User: What surface of the target does this antibody Fv cover? The target is a mycothiol acetyltransferase from Alphaproteobacteria.

Target sequence: MSAALHLARPEDIERLLGLVAAFHKEEGLESTDEARYAALIPLLEGIPHGCIYLIGPARAPLGYVIVTFGWSVEFGGMDGFVDEIYIRPAVRGRGIATEVLIQLPKALATAGLTALHLEVERENETAQRLYTRTGFRPRERYMLMSKTL

Starting Fv: VH: DVQLQESGPSLVKPSQTLSLTCSVTGDSIRLGQWSWIRKFPGNRLEYMGYVNPFGGAEYNPSLKSRISITRDTSKNQYYLDLNSVTTEDTATYYCANLIGSYWGQGTLVTVSA VL: DIVLTQSPATLSVTPGNSVSLSCRASQSVKFLLHWYQQKSHESPRLLIKYASTLMSGIPSRFRGRGRGTRFRLSINSVETEDFGMYFCQQLGSSPWTFGGGTKLEIK

Predicted structure:
Amino acid sequence: MSAALHLARPEDIERLLGLVAAFHKEEGLESTDEARYAALIPLLEGIPHGCIYLIGPARAPLGYVIVTFGWSVEFGGMDGFVDEIYIRPAVRGRGIATEVLIQLPKALATAGLTALHLEVERENETAQRLYTRTGFRPRERYMLMSKTL
Amino acid sequence: DVQLQESGPSLVKPSQTLSLTCSVTGDSIRLGQWSWIRKFPGNRLEYMGYVNPFGGAEYNPSLKSRISITRDTSKNQYYLDLNSVTTEDTATYYCANLIGSYWGQGTLVTVSA
Amino acid sequence: DIVLTQSPATLSVTPGNSVSLSCRASQSVKFLLHWYQQKSHESPRLLIKYASTLMSGIPSRFRGRGRGTRFRLSINSVETEDFGMYFCQQLGSSPWTFGGGTKLEIK
Repeated sequence: MSAALHLARPEDIERLLGLVAAFHKEEGLESTDEARYAALIPLLEGIPHGCIYLIGPARAPLGYVIVTFGWSVEFGGMDGFVDEIYIRPAVRGRGIATEVLIQLPKALATAGLTALHLEVERENETAQRLYTRTGFRPRERYMLMSKTL
Repeated sequence: DVQLQESGPSLVKPSQTLSLTCSVTGDSIRLGQWSWIRKFPGNRLEYMGYVNPFGGAEYNPSLKSRISITRDTSKNQYYLDLNSVTTEDTATYYCANLIGSYWGQGTLVTVSA
Repeated sequence: DIVLTQSPATLSVTPGNSVSLSCRASQSVKFLLHWYQQKSHESPRLLIKYASTLMSGIPSRFRGRGRGTRFRLSINSVETEDFGMYFCQQLGSSPWTFGGGTKLEIK
């Protein structure tokens, strides 16, 4: 099964809202329709803080990936962070995520990104093997810490 | 403040290529999506297309064989090339961001023998 | 291509009165419709995005509504600075198309 990536456009907003709502429900994240719309539409409008790809057929996407952009002195320039990645449950286990994790870094490198980061739960050994197999390496000395502002 | 400014010739002969530059100040174009729109005599607006940060462009199908939108991030500029122009391409040409929240001043291009 | 039909083509109004401008799409664009104003010798100015979201800096006398194929822009108590051309634009399907415009002029 081919996992083509399509840069999402404003006309994709309703399809995207459905997929993001499904992902947030699956992850136990409490988000409202208004909050999801407010977060997604600027990215579809082309603000420089990130981008959204649809996975698979553009008119019937199998999932999505959201990448946020930053700047890393350590990596020598612009980098990205996989903020969300979601594949519909019915099509999991078919190599789609592997294809995305191979194609996405190539597309981002074209825009000049020097590195791509993600986080994965320590207990999710299946996802960790997938990320390792596609070229991600753990940064064992570090952990993510957050403060709400 | 993001500002856009069109530049290029005001007069182009039929069959030539119309080439315009949009210079952007106040922010980098590298990660944005940038468009060209034209207004014909008689107040008809046409969305011509746009360029994305990943090497792609989307064009109005009516122009697809004649149009090219490109960018040079080192100059913070993006460009319109419209090949094989006719008098029907006479219009005011605007550069704008993807959804039209920022616009240039517009430049009138007349196609005349 | 989705065709946007704006009516009326010209609307004459005395300042202080209220008006409503119409935009009709040939097929559903859901809520993906923008409204622009263009005054003489100026670039288009985005007033309302996605049918009803007022852009920052636009007076509250402007209001957009509609969904699907029928949309309206209302101007409550028209001011002299409001005269000019008004265009709708759809983003529901590529290519993104504009309406033919409504000229708002002083009566």

Model: The light chain lies over helices bearing P10, E11, I13, E14, Y37, I41 and E45, a mix of acidic and nonpolar side chains. The heavy chain extends across neighboring loops to a hydrophobic patch that includes L7, P48, F69, M78 and L108. Binder residues take the prefix H: or L:, target residues take none, and numbering is sequential along each chain. All structures and outcomes here are computed, not measured.

User: The first candidate changes Y to W at position L:50, in CDR-L2. The tyrosine rests against I41 and E45 and hydrogen bonds to E45. What happens?

Model: Predicted affinity rises sharply, making this the current lead. The tryptophan keeps those interactions and also reaches P10. Its larger ring probably covers more nonpolar surface while still offering E45 a hydrogen bond donor.

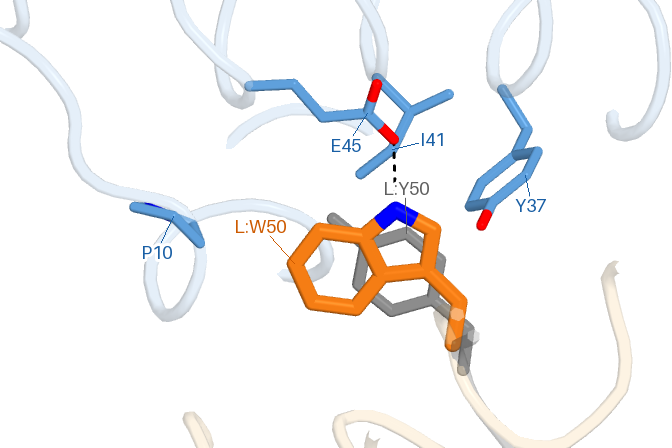
Y to W at L:50 near P10, I41 and E45, with the old side chain gray, the new one orange and target residues blue. Dashes in these pictures mark polar contacts in a single prediction; the description keeps to bonds found in a majority of the models.

User: What about Q to R at position H:33, in CDR-H1? The glutamine only grazes L7 and G46.

Model: That is predicted to improve binding, and it is carried forward. The arginine hydrogen bonds to the backbone of A8 and L44, likely because it has the length and donor groups to reach their carbonyls. Elsewhere, H:R30 bonds to the A111 backbone and H:P53 meets L7, while H:E58 loses a salt bridge with R9.

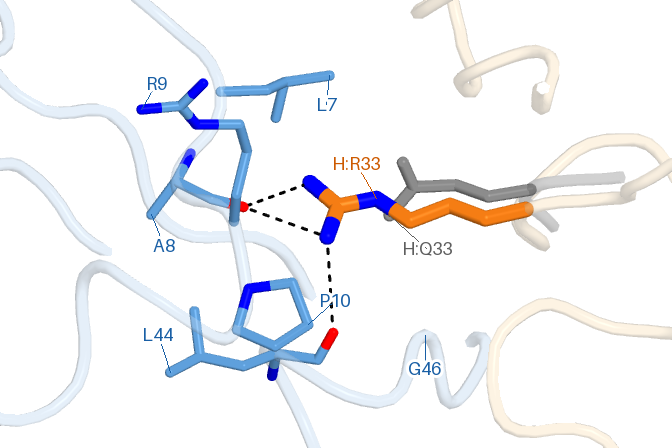
Q to R at H:33, with L7, A8, L44 and G46.

User: And G to D at position H:56? This CDR-H2 glycine has no consistent contact with the target.

Model: The candidate ranks far worse and is dropped. The aspartate finds no stable partner either. Other contacts shift, with H:F54 leaving F69 and H:L98 leaving E45, but they do not clearly explain so large a fall.

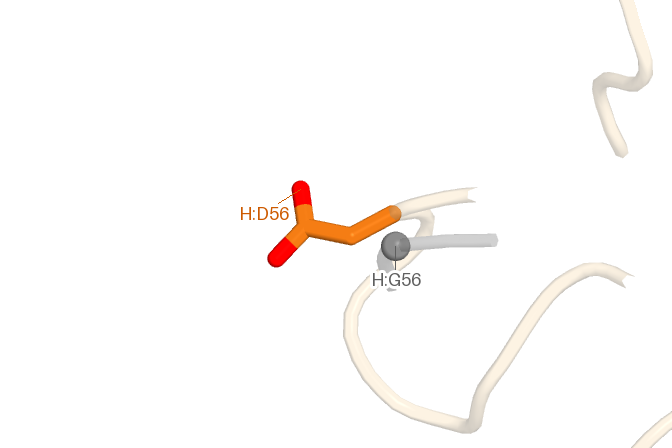
G to D at H:56, with no target residue close enough to be drawn.

User: Also in CDR-H2, Y to W at position H:50 replaces a ring that just brushes R9. How does it fare?

Model: It is predicted to impair binding, so the current lead stands. The tryptophan lies against R9, but H:P53 loses L7 and H:L98 loses E45, even as H:R33 gains contacts. The bigger ring may fit awkwardly among its present neighbors.

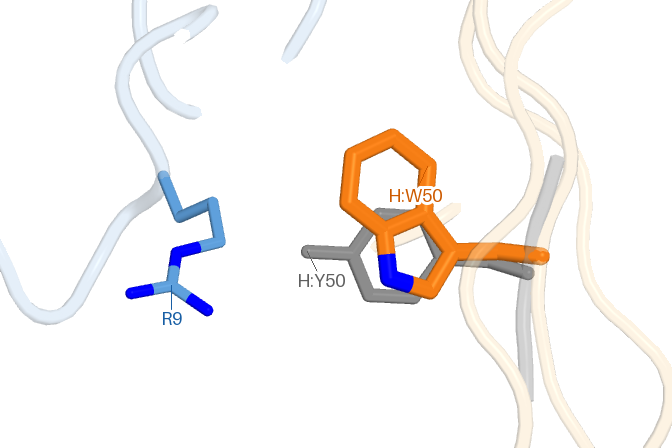
Y to W at H:50, beside R9.

User: In CDR-H1, what follows from L to N at position H:31? The leucine nestles against P48, F69 and M78.

Model: Predicted affinity falls steeply, and the leucine stays. Asparagine still meets P48 and F69 and adds a hydrogen bond to the P48 backbone, but it loses M78. That bond seems a poor trade for nonpolar contact in such a greasy patch.

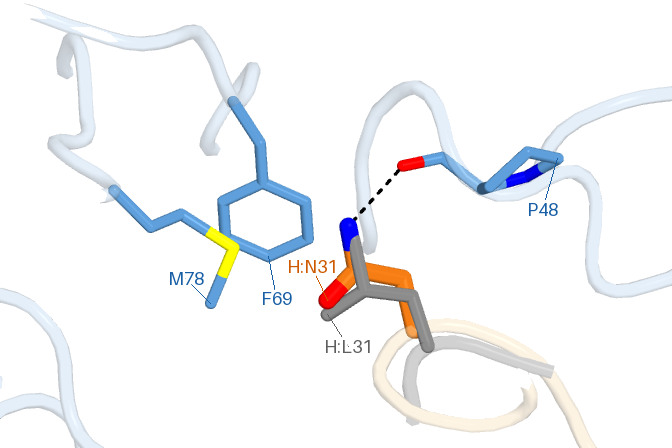
L to N at H:31, with P48, F69 and M78.

User: How about N to T at position H:52, where the CDR-H2 asparagine leans on L7?

Model: The substitution is predicted to be tolerated, ranking about the same, and is not adopted. Threonine leans on L7 too, which suggests the amide is not essential.

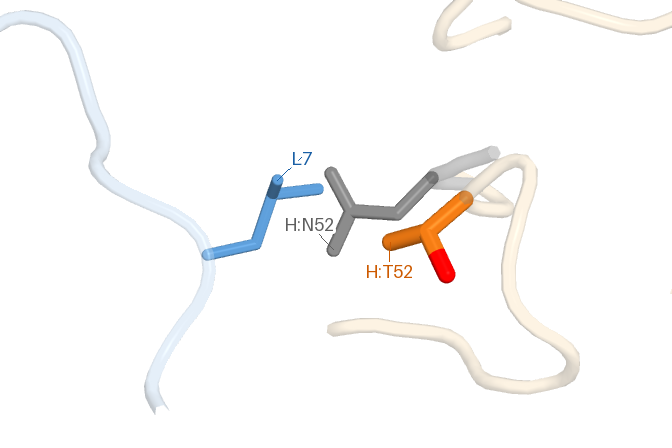
N to T at H:52, next to L7.

User: Suppose we take R to S at position H:33, where the arginine bonds to the backbone of A8 and L44.

Model: That is predicted to be very damaging, so the arginine remains. Serine makes no lasting contact, and H:R30, H:F54 and H:L98 each lose an interaction. It is presumably too short to reach the backbone and steady the surrounding loops.

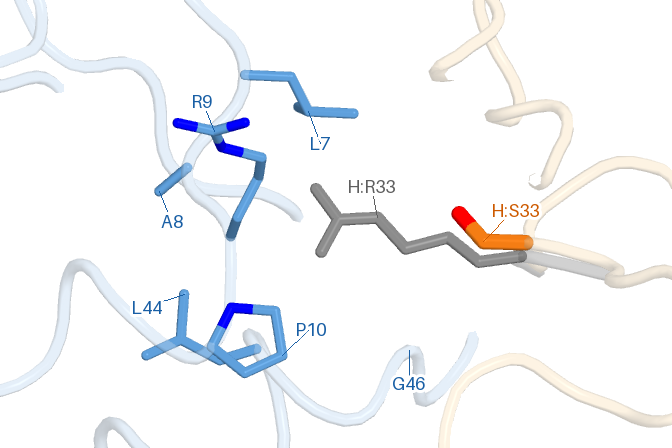
R to S at H:33, with A8 and L44 among the target residues shown.

User: In CDR-L1, L to F at position L:32 swaps a leucine that sits against E11 and I13. What is the result?

Model: It ranks much worse and is set aside. Phenylalanine touches the same residues, so the contacts do not account for the drop. The rigid ring may simply be too bulky here.

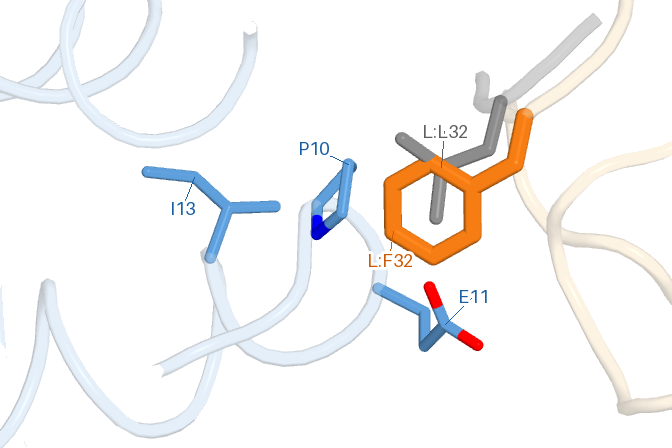
L to F at L:32, with P10, E11 and I13.

User: One candidate combines R to F at position H:33, L to F at position H:98 and W to Y at position L:50. The arginine holds the A8 and L44 backbone, the leucine touches P10 and E45, and the tryptophan covers P10, I41 and E45. How does it compare?

Model: Predicted affinity falls a long way, and none of these is kept. The complex cannot be modelled reliably, so there are no new contacts to describe. Giving up the arginine and tryptophan plausibly hurts, given the earlier results, but the effect of the H:98 substitution cannot be separated.

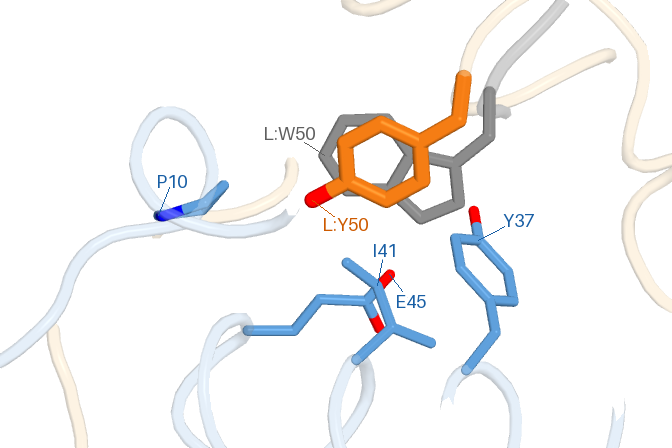
W to Y at L:50, one of the combined substitutions, with P10, Y37, I41 and E45.

User: What does L to Y at position H:98 do alone? That is the CDR-H3 leucine on P10 and E45.

Model: It is predicted to be advantageous and joins the current lead. The tyrosine rests on P10, though it lacks the E45 contact in this model. L:L32 also gains P10, while L:W96 loses a hydrogen bond to E11. Aromatic faces often sit well against proline, which may explain the gain.

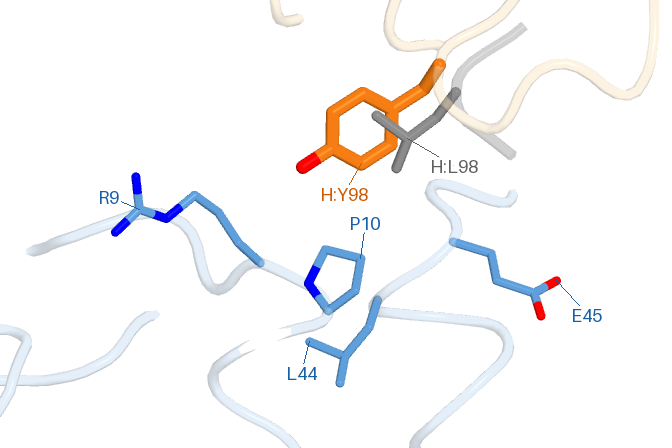
L to Y at H:98, with R9, P10, L44 and E45.

User: And G to R at position H:32, a CDR-H1 glycine in faint contact with G46?

Model: Predicted affinity is essentially unchanged, so the glycine stays. The arginine reaches P48 but forms no salt bridge or hydrogen bond, and the extra contact apparently adds little.

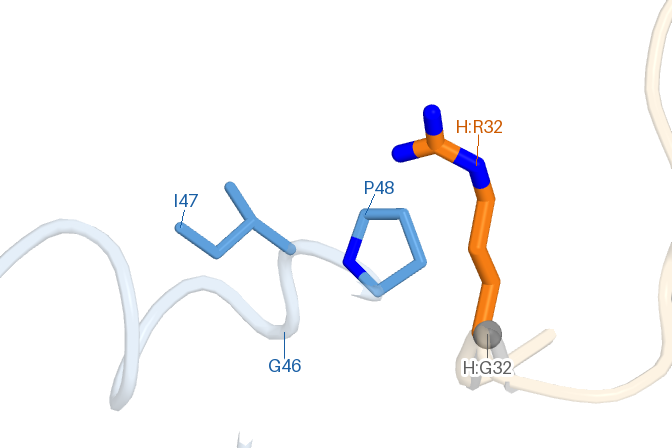
G to R at H:32, with G46, I47 and P48.

User: In CDR-H3, I to A at position H:99 alters a side chain pressed against E45. What comes of that?

Model: The candidate ranks worse and is discarded. Alanine scarcely reaches E45, and L:L32 slips off P10, although L:S94 gains hydrogen bonds to E11. The isoleucine probably supplies useful bulk against the glutamate's carbon chain.

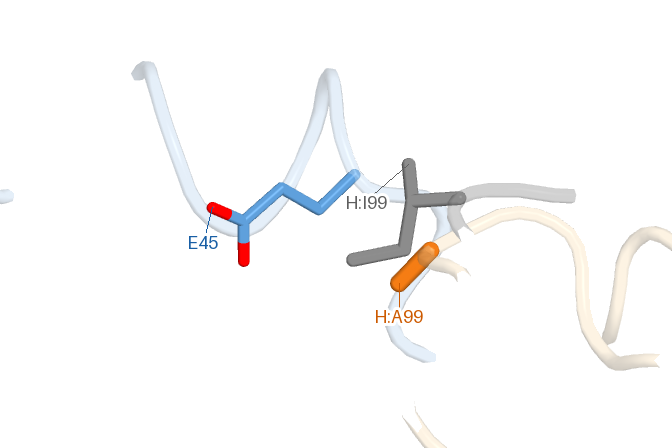
I to A at H:99, beside E45.

User: What about L to G at position H:31, the leucine on P48, F69 and M78?

Model: This is predicted to impair binding severely and is not retained. Glycine only skims G46, I47 and P48, leaving F69 and M78 behind. As with asparagine, the likely cost is lost hydrophobic contact.

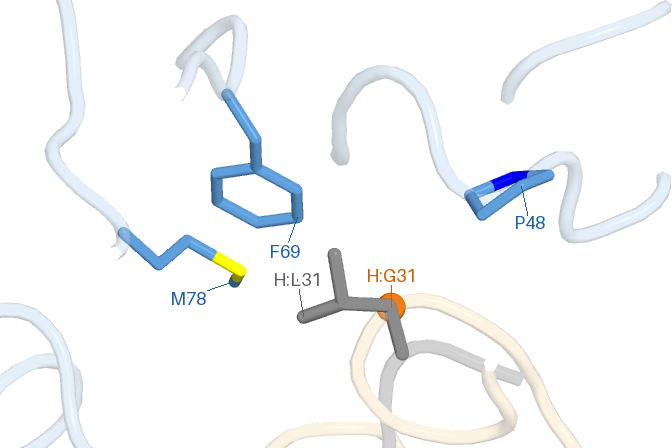
L to G at H:31, with P48, F69 and M78.

User: Another candidate has Y to W at position H:50, N to A at position H:52 and G to D at position H:56. Beforehand, the tyrosine brushes R9, the asparagine leans on L7 and the glycine has no regular partner. How does it rank?

Model: It ranks better, and the whole set enters the current lead. H:W50 and H:D56 both settle against L7, H:D56 hydrogen bonds to Y53, and H:A52 hardly contacts L7. H:R33 also bonds to the backbone of L43 and L44, and H:F54 trades L7 for L113.

The tryptophan and aspartate each ranked worse alone, in a lead without H:Y98. Perhaps the small alanine makes room for them, but it is never tried alone, so the credit belongs to the combination.

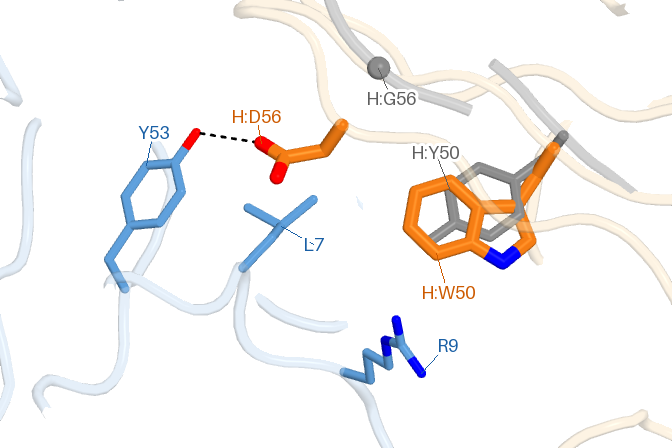
Y to W at H:50 and G to D at H:56, with L7, R9 and Y53.

User: In that loop, E to Y at position H:58 replaces a glutamate now salt bridged to R9. What is the effect?

Model: It is predicted to be neutral, and the glutamate is kept. Tyrosine makes only glancing contact with R9, so the salt bridge appears to contribute little.

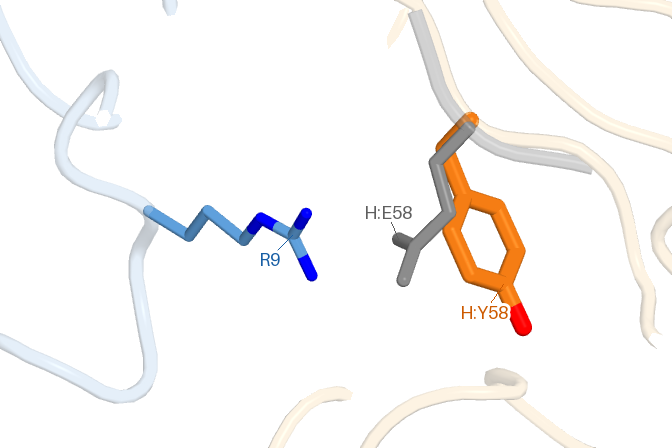
E to Y at H:58, near R9.

User: Consider L to Q at position H:31, F to V at position H:54 and F to E at position L:31. The leucine covers P48, F69 and M78; H:F54 meets F69, A107, L108, A111 and L113; and L:F31 lies on I13 and Y37. What happens?

Model: Together they are predicted to be highly damaging, and the current lead holds. H:Q31 keeps P48 and M78 and bonds to the P48 backbone, but loses F69. H:V54 shifts to L7, C51 and Y53, with a backbone hydrogen bond to Y53, while H:D56 loses its hold on L7 and Y53. L:E31 lands near the similarly charged E14. Lost nonpolar contact and repulsion may both contribute, though no single substitution can be blamed.

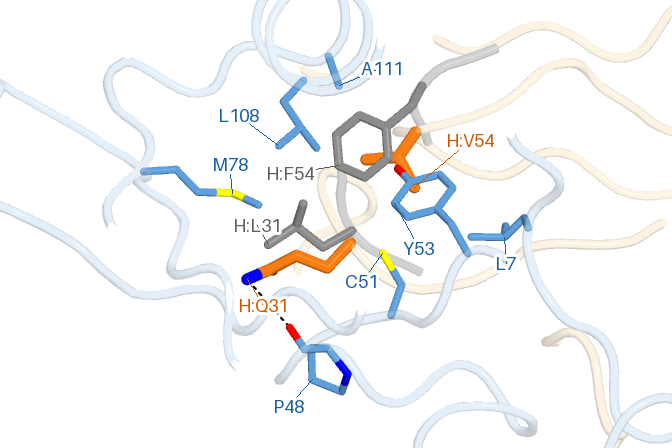
F to V at H:54 and L to Q at H:31, with L7, P48, C51, Y53 and M78.

User: Which design is best overall?

Model: The one carrying L:W50, H:R33, H:W50, H:A52, H:D56 and H:Y98. It ranks far better than the start, and its interface is predicted with confidence.

Final Fv: VH: DVQLQESGPSLVKPSQTLSLTCSVTGDSIRLGRWSWIRKFPGNRLEYMGWVAPFGDAEYNPSLKSRISITRDTSKNQYYLDLNSVTTEDTATYYCANYIGSYWGQGTLVTVSA VL: DIVLTQSPATLSVTPGNSVSLSCRASQSVKFLLHWYQQKSHESPRLLIKWASTLMSGIPSRFRGRGRGTRFRLSINSVETEDFGMYFCQQLGSSPWTFGGGTKLEIK

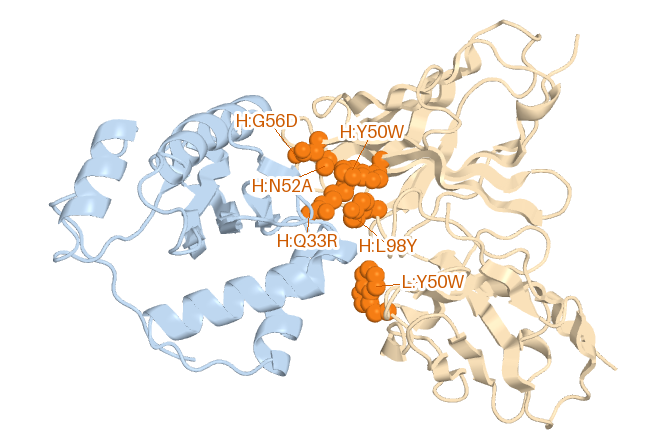
The whole final complex, with the target pale blue, the binder pale orange and side chains that differ from the start as orange spheres.

User: So what does this target want from a binder?

Model: The predictions favor aromatic rings around P10, from L:W50 and H:Y98, with the tryptophan also bonding to E45 and H:I99 adding bulk there. They favor a long hydrogen bond donor, H:R33, for the backbone of A8, L43 and L44, and nonpolar H:L31 for P48, F69 and M78. Beside L7 and Y53, H:W50, H:A52 and H:D56 are favored as a set.

The model also places H:F54 in the hydrophobic patch, L:F31 on I13 and Y37, and basic L:K30, L:R67 and L:K49 against E14 and E45, though none is tested alone. H:32 and H:58 look more permissive.

The predictions argue against polar or tiny residues at H:31, short ones at H:33 or H:99, phenylalanine at L:32, and H:W50 or H:D56 in isolation. Less certainly, they discourage an acidic side chain near E14.